Designing a nanobody against an Acidovorax antitoxin domain

The chemical problem at this site is to cover exposed hydrophobic side chains while also satisfying the polar groups among them. The target is an antitoxin Xre/MbcA/ParS toxin-binding domain-containing protein from an unclassified Acidovorax, and the sequence used may be just one domain of it. The binder is a 121-residue nanobody. All structures and binding outcomes here are computed predictions, with no measurements behind them.

Target sequence: MNRHSESPENVPTPSHANADTKLDTAVTERTLLQRDLFLRAAEVFGSEGPMWMAKPHDLLNGKSPKEHATNEAGCSKVRQILNSIEYGGVV

Starting nanobody: QVQLVESGGGLVQPGGSLRLSCAASGIISSMDVVGWYRQAPGKQRELVARSIGSSNIKYADSVKGRFTISRDNDKSTVYLQMNSLKPEDTAVYYCNIRSTGGVGGRLRSSWGQGTQVTVSS

The predicted pose of the binder on its target:
């Protein structure tokens, strides 16, 4: 709900898991998924891939592909759009 | 509303050249995929050249080395330079422009009306 309490312990210094085997599994997975999408966008658009990933899209409710791709479902949707661009054609 | 108008077709001798243009009438947010297709009488429409973005370009084998697709995004215009024309290039040529869902979502895929190219001696 809401945790407005301002704990003075505040921002935990991130446990810099320097010796730790993982920082944040969810962040690492999201980073790998987005990197794969950027590689795919580069296959489809070439050097314009990053720009395409950053533009808002109506099919994504006004979010960019990068903003939408925060989990596996969002990445799957963006990949479907990229595949449609490359393989969708005159039929 | 956006409409496409092809131009530049005509009658030309074998070995000649033509430059086709396809202009979008109106404002489009992007030309993500642009392409030229052709249809000869009694045949299916076939891909001639396609460009996704500015660097992912594909040509039909029958036109490689003779045709060049290009674009001017500032003018919302697509071109097809056709050199070394042959009688088998005779067809109606169609432009296609696709926007891939940009803001506004106005144009998913659009076709022009076509321009006739006739190559004969």
């Amino acid at each position: 709900m809401n945790r407005h309490s301002e704990s003075p312990e505040n921002v935990p210094t991130p446990s810099h898991a320097n010796a730790d085997t993982k920082l944040d599994t969810a962040v690492t997975e999201r980073t790998l998924l987005q990197r794969d999408l950027f590689l795919r966008a580069a296959e489809v658009f070439g050097s314009e891939g990053p720009m395409w990933m950053a533009k808002p899209h109506d099919l994504l409710n006004g979010k960019s592909p990068k903003e939408h791709a925060t989990n596996e479902a969002g990445c799957s949707k963006v990949r479907q759009i990229l595949n449609s661009i490359e393989y969708g054609g005159v039929v | 509303q956006v409409q496409l108008v092809e131009s530049g077709g005509g009658l030309v001798q074998p070995g000649g050249s033509l430059r086709l243009s396809c202009a979008a009438s109106g404002i489009i947010s992007s030309m993500d995929v642009v392409g030229w297709y052709r249809q000869a009488p009694g045949k299916q429409r076939e891909l001639v050249a396609r460009s996704i973005g500015s660097s992912n370009i594909k040509y039909a084998d029958s036109v490689k080395g003779r045709f060049t697709i290009s674009r001017d995004n500032d003018k919302s215009t697509v071109y097809l330079q056709m050199n070394s024309l042959k009688p088998e290039d005779t067809a109606v040529y169609y432009c296609n422009i696709r926007s891939t869902g940009g803001v506004g979502g106005r144009l998913r895929s659009s076709w022009g009306q076509g321009t006739q190219v006739t190559v004969s001696s």

Numbering runs sequentially along each chain and follows no antibody scheme. The site combines helical target residues, including V44, F45, E48, W52 and I85, with loops around L59 and G88 to V91. Each design makes one change to the parent sequence, meaning the best sequence so far, and is compared with it.

It seems that G to A at position 53, in the binder's CDR2, is unfavorable to predicted binding. G53 only grazes target F45 and E48, and with alanine the complex can no longer be modelled with confidence. A methyl group is a small addition, so either space is tight here or the loop needs a backbone shape that glycine adopts most easily. The parent sequence keeps G53.

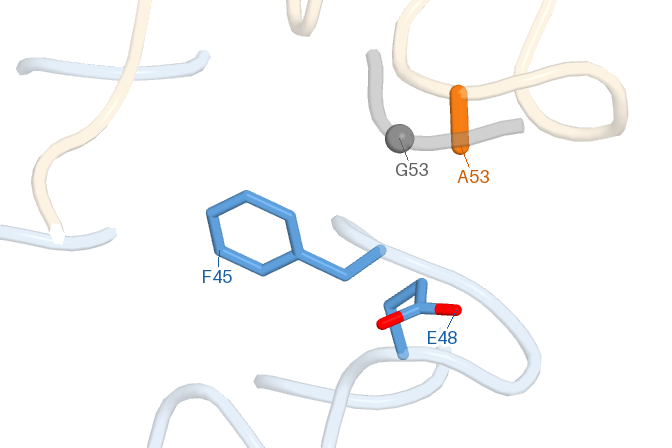
G to A at binder position 53 beside target F45 and E48, with the old side chain gray, the new one orange and target residues blue. Throughout, dashed lines are the polar contacts of just the one model drawn; some don't hold up in repeat predictions, and the text doesn't count them.

For the variant with G to P at position 104, in CDR3, predicted affinity stays about level. G104 has no lasting contact with the target, and proline just brushes target L59. This part of the loop apparently accepts a rigid residue without profiting from it, and the change is not kept.

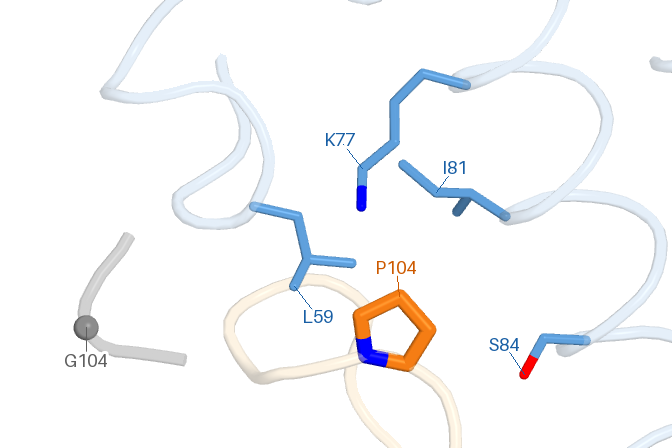
G to P at position 104, with the old binder laid onto the new pose and target L59, K77, I81 and S84 drawn.

The variant with G to K at position 53 is predicted to lose a great deal of affinity. Glycine's light touch on target F45 and E48 gives way to an uncertain binding mode. Lysine could in principle pair with E48, but any such attraction seems to count for less than the cost of replacing glycine with a long side chain. G53 stays.

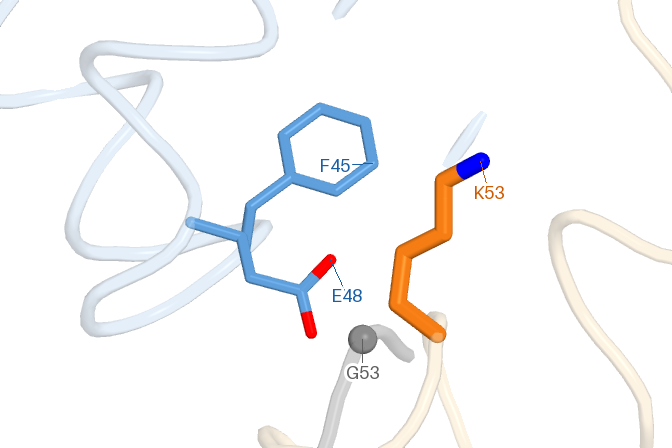
G to K at position 53, with target F45 and E48.

It seems that I to D at position 52, also in CDR2, is highly unfavorable in the prediction. Binder I52 rests against target V44, F45 and E86, whereas the aspartate variant has no reliable placement. The likely cost is twofold: hydrophobic cover is removed from V44 and F45, and a negative charge arrives near E86. The change is dropped.

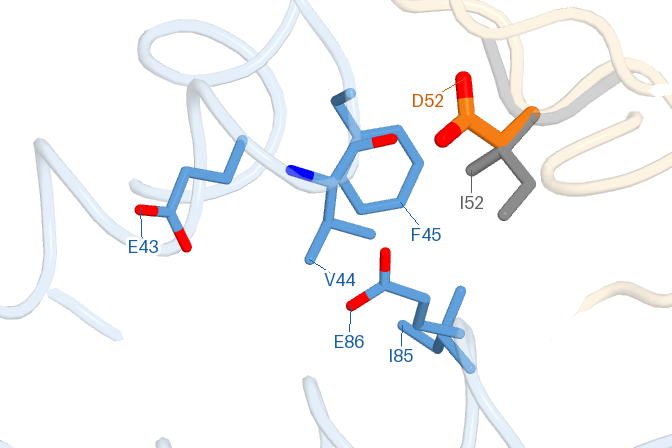
I to D at position 52, with the variant laid onto the earlier pose and target E43, V44, F45, I85 and E86 drawn.

With I to P at position 52, predicted affinity falls sharply. Again, no dependable complex replaces the one in which isoleucine meets target V44, F45 and E86. Proline is nonpolar, but its ring lacks isoleucine's reach and restricts the backbone, either of which could spoil the fit. I52 stays.

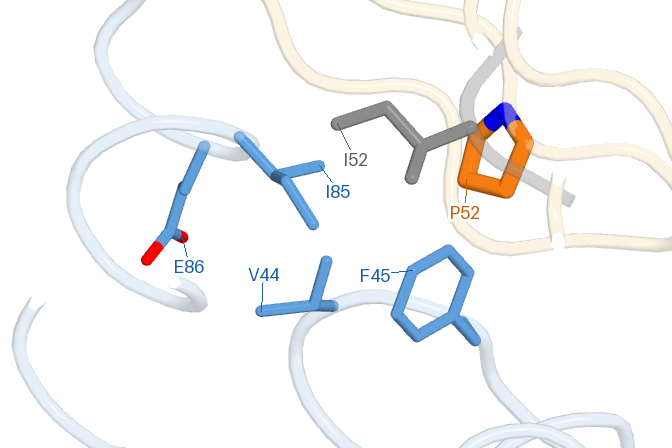
I to P at position 52, with target V44, F45, I85 and E86.

The variant with I to V at position 52 is expected to lose affinity, though less than the previous two. Valine keeps the branching and hydrophobicity and is only one carbon smaller, yet its position on the target is also uncertain. Taken together, these substitutions suggest that the patch at target V44 and F45 needs the full length of isoleucine, which is retained.

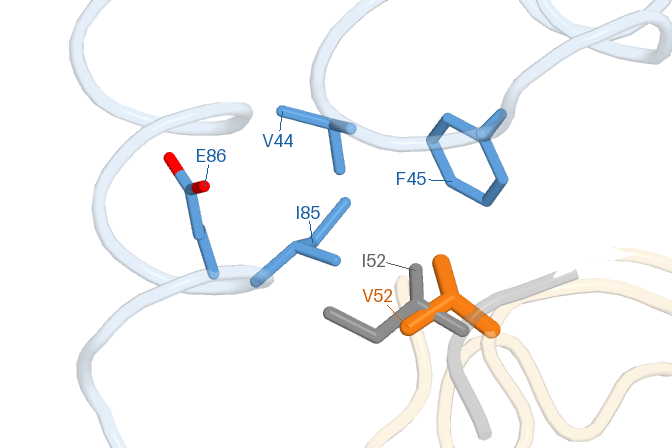
I to V at position 52, with target V44, F45, I85 and E86.

It seems that G to L at position 53 is very unfavorable to modelled binding. Leucine would ordinarily be a good partner for target F45, which glycine scarcely reaches, but no convincing complex emerges. A hydrophobic neighbor probably helps only if there is room to reach it. The parent sequence is unchanged.

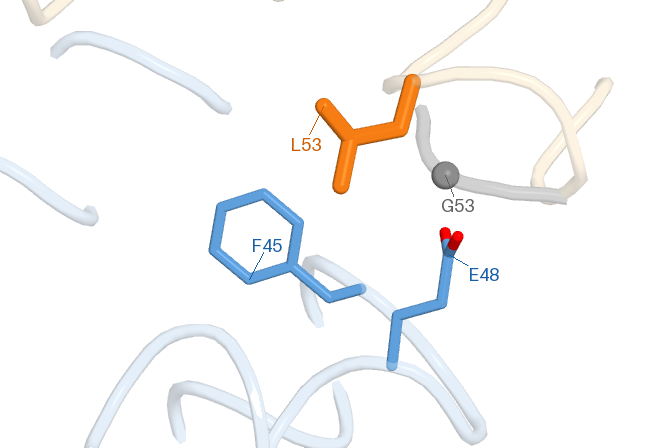
G to L at position 53, with target F45 and E48.

For G to E at position 53, predicted affinity drops steeply, and the arrangement that put glycine next to target F45 and E48 is no longer reliably found. Repulsion from E48 may contribute, but positive and neutral replacements also lose. Crowding is a better shared explanation, since alanine costs less than any of the larger residues. Glycine is kept.

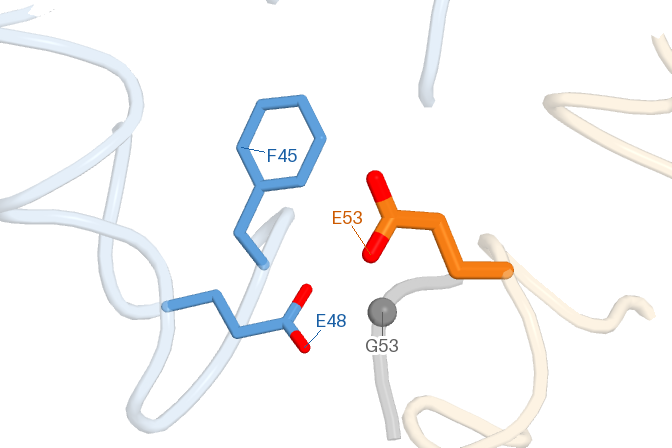
G to E at position 53, with target F45 and E48.

The variant with R to H at position 98, in CDR3, is predicted to keep roughly the parent's affinity. R98 hydrogen-bonds to the backbone of target I85 and G88, while histidine bonds to the backbone of V91 and the nanobody shifts. Binder M31 now lies against target F45, E48 and M51. In exchange, binder D32 leaves F45, W111 leaves V90, and the backbone of S54 loses its bond to E48. The gains and losses appear to balance, and R98 stays.

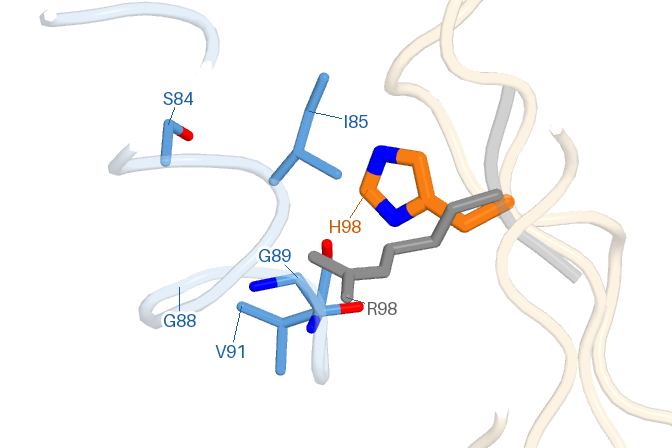
R to H at position 98, with target S84, I85, G88, G89 and V91.

It seems that S to A at position 30, in CDR1, is favorable to predicted binding. Serine makes only glancing contact with target K55, and alanine makes no persistent contact at all, so the contacts do not explain the gain. An effect on the loop's preferred shape is possible. A30 joins the parent sequence.

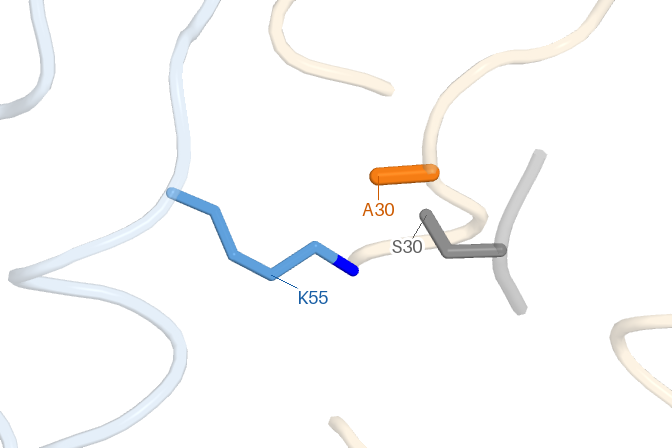
S to A at position 30, with target K55.

With G to R at position 102, in CDR3, predicted affinity falls a long way. G102 skims target L59, and arginine finds no stable partner despite the acidic target D58 nearby. Binder T100 also loses its packing on target W52 and its backbone-to-backbone hydrogen bond with L59. A large side chain here may distort the stretch of loop that positions T100. The change is discarded.

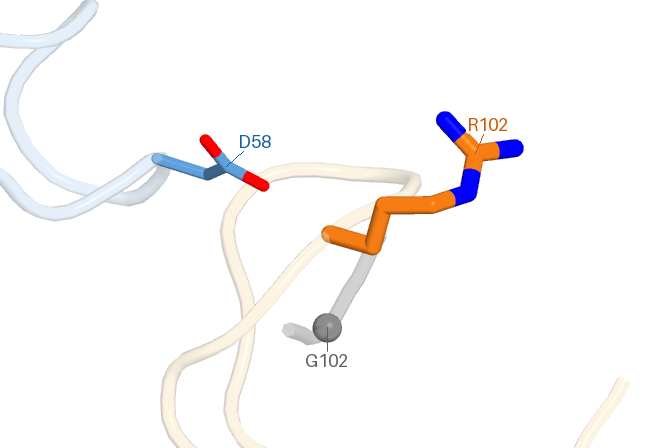
G to R at position 102, with the old binder laid onto the new pose and target D58 drawn.

The variant with G to R at position 104 is expected to hold about the same affinity. Neither residue engages the target consistently. As with proline earlier, the position seems tolerant, probably because it lies clear of the interface. G104 remains.

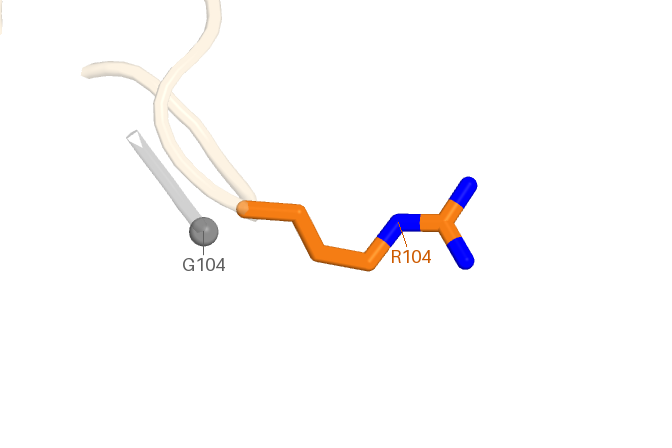
G to R at position 104, with no target residue near enough to draw.

It seems that R to P at position 108, in CDR3, is unfavorable in the prediction. Neither residue has a regular target contact, yet packing is lost between binder V33 and target I85, binder R98 and target G88, and binder T100 and target W52. Proline lacks a backbone NH and limits backbone rotation, so it may reshape CDR3 and disturb contacts at a distance. R108 stays.

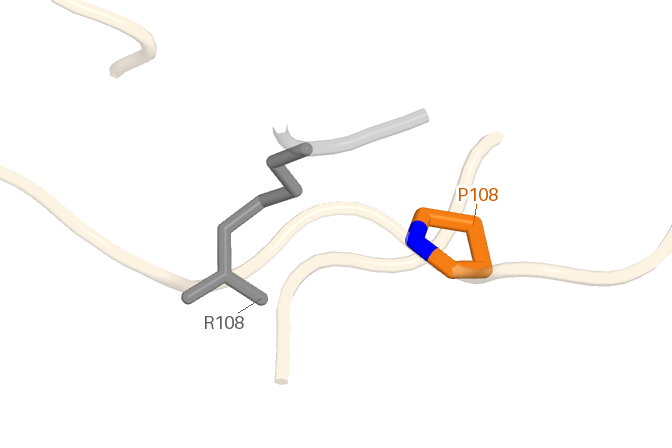
R to P at position 108, with the old binder laid onto the new pose and no target residue near enough to draw.

For S to D at position 99, in CDR3, predicted affinity rises substantially. Neither serine nor aspartate holds a contact with the target. Elsewhere, binder N96 gains packing on target V90 while T100 loses its packing on W52, an exchange that hardly explains so large a gain. Sitting between the contact residues R98 and T100, aspartate may help organize the loop, but that is an inference. D99 is carried forward along with A30.

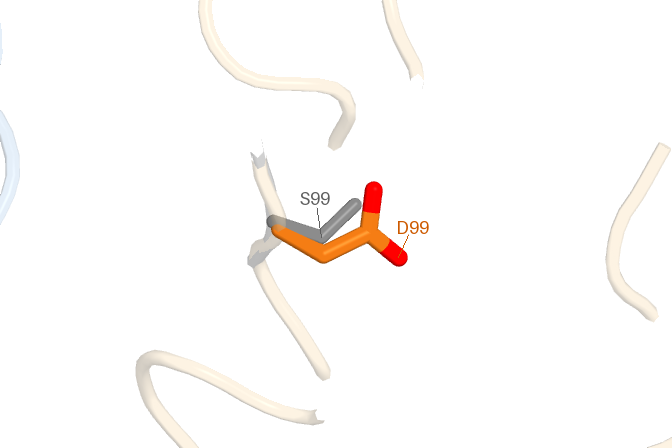
S to D at position 99, with no target residue near enough to draw.

The variant with R to I at position 98 is predicted to lose much of its affinity. In the current parent, R98 hydrogen-bonds to the backbone of target S84, I85 and G88, where a helix ends and carbonyl oxygens are typically available. Isoleucine has no side-chain donor and only brushes target V90. The nanobody shifts, and T100 moves from target H57 to I85, while N96 loses V90 and D32 loses its bond to target W52. Since histidine was tolerated in an earlier parent, hydrogen bonding to the target backbone looks like the important property. R98 is retained.

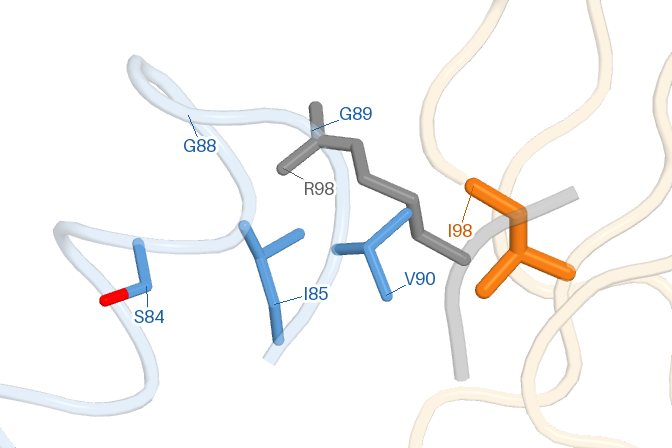
R to I at position 98, with target S84, I85, G88, G89 and V90.

It seems that N to G at position 56, in CDR2, is strongly unfavorable to predicted binding. The asparagine hydrogen-bonds to the backbone of target V44, and without it the model settles on no trustworthy complex. Glycine removes that bond and may also loosen the loop carrying I52 and S54. N56 stays.

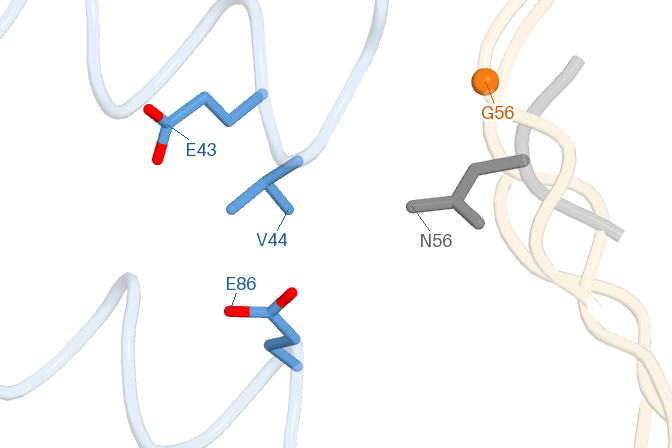
N to G at position 56, with target E43, V44 and E86.

With D to G at position 32, in CDR1, predicted affinity falls heavily. D32 leans on target F45 and hydrogen-bonds to W52, whose indole NH is a natural partner for a carboxylate. Glycine does neither. Binder M31 moves onto target F45, E48 and M51, but V33 loses I85, the S54 backbone loses its bond to E48, and R98 loses its bond to S84. D32 appears to hold several neighbors in register, and it is kept.

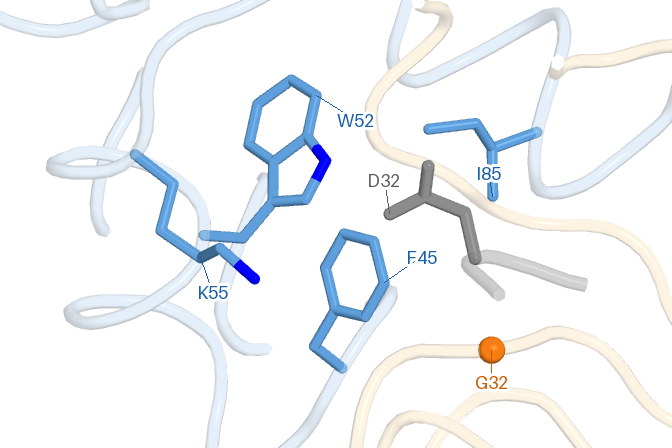
D to G at position 32, with target F45, W52, K55 and I85.

The variant with G to I at position 102 is expected to lose affinity. Glycine lightly touches target D58 and L59, and isoleucine only D58. New hydrogen bonds link binder N56 to target E86 and binder T100 to target W52 and H57. However, D32 loses its bond to W52, and the packing of V33 on I85 and N96 on V90 disappears. As with arginine, bulk here seems to rearrange the interface at a net cost, so G102 stays.

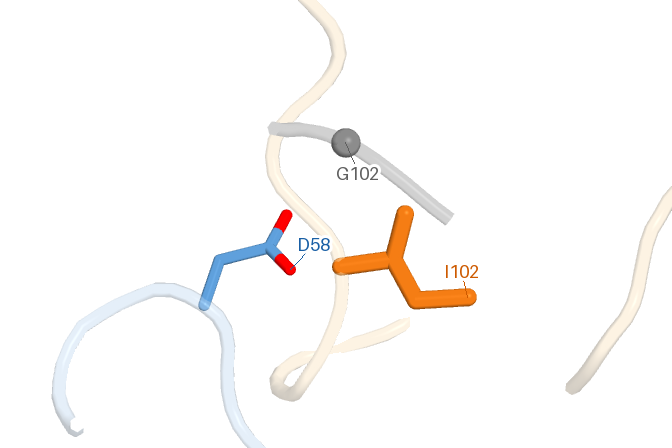
G to I at position 102, with the old binder laid onto the new pose and target D58 drawn.

The best design overall carries S to A at position 30 and S to D at position 99. It is predicted to bind far better than the starting nanobody, with a confidently modelled interface, although neither new residue makes a steady target contact.

Final nanobody: QVQLVESGGGLVQPGGSLRLSCAASGIISAMDVVGWYRQAPGKQRELVARSIGSSNIKYADSVKGRFTISRDNDKSTVYLQMNSLKPEDTAVYYCNIRDTGGVGGRLRSSWGQGTQVTVSS

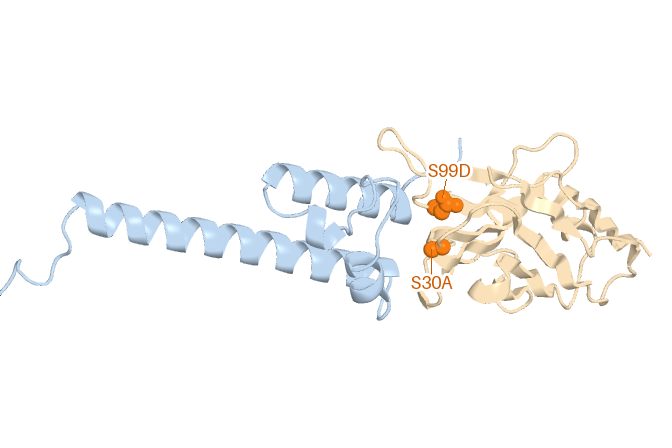
The final complex, with the target pale blue, the binder pale orange and the side chains changed at positions 30 and 99 as orange spheres.

The predictions favor hydrophobic cover for the target's nonpolar patches. Binder I52 supplies it across target V44, F45 and I85, and needs its full size. Binder V33 and L107 also meet I85, while Y37, N96 and W111 gather on V90, though these positions were not varied. Around that packing, the predictions favor well-placed hydrogen-bonding groups: aspartate at 32 for target W52, asparagine at 56 for the V44 backbone, and a donor such as arginine at 98 for the backbone of S84, I85 and G88. Binder S54 bonds to target E48, and T100 to H57 and the L59 backbone.

Away from the direct contacts, the predictions favor alanine at 30 and especially aspartate at 99, while 104 accepts both proline and arginine. They argue against replacing glycine at 53, adding bulk at 102, shortening or charging 52, removing the hydrogen-bonding side chains at 32, 56 or 98, and putting proline at 108.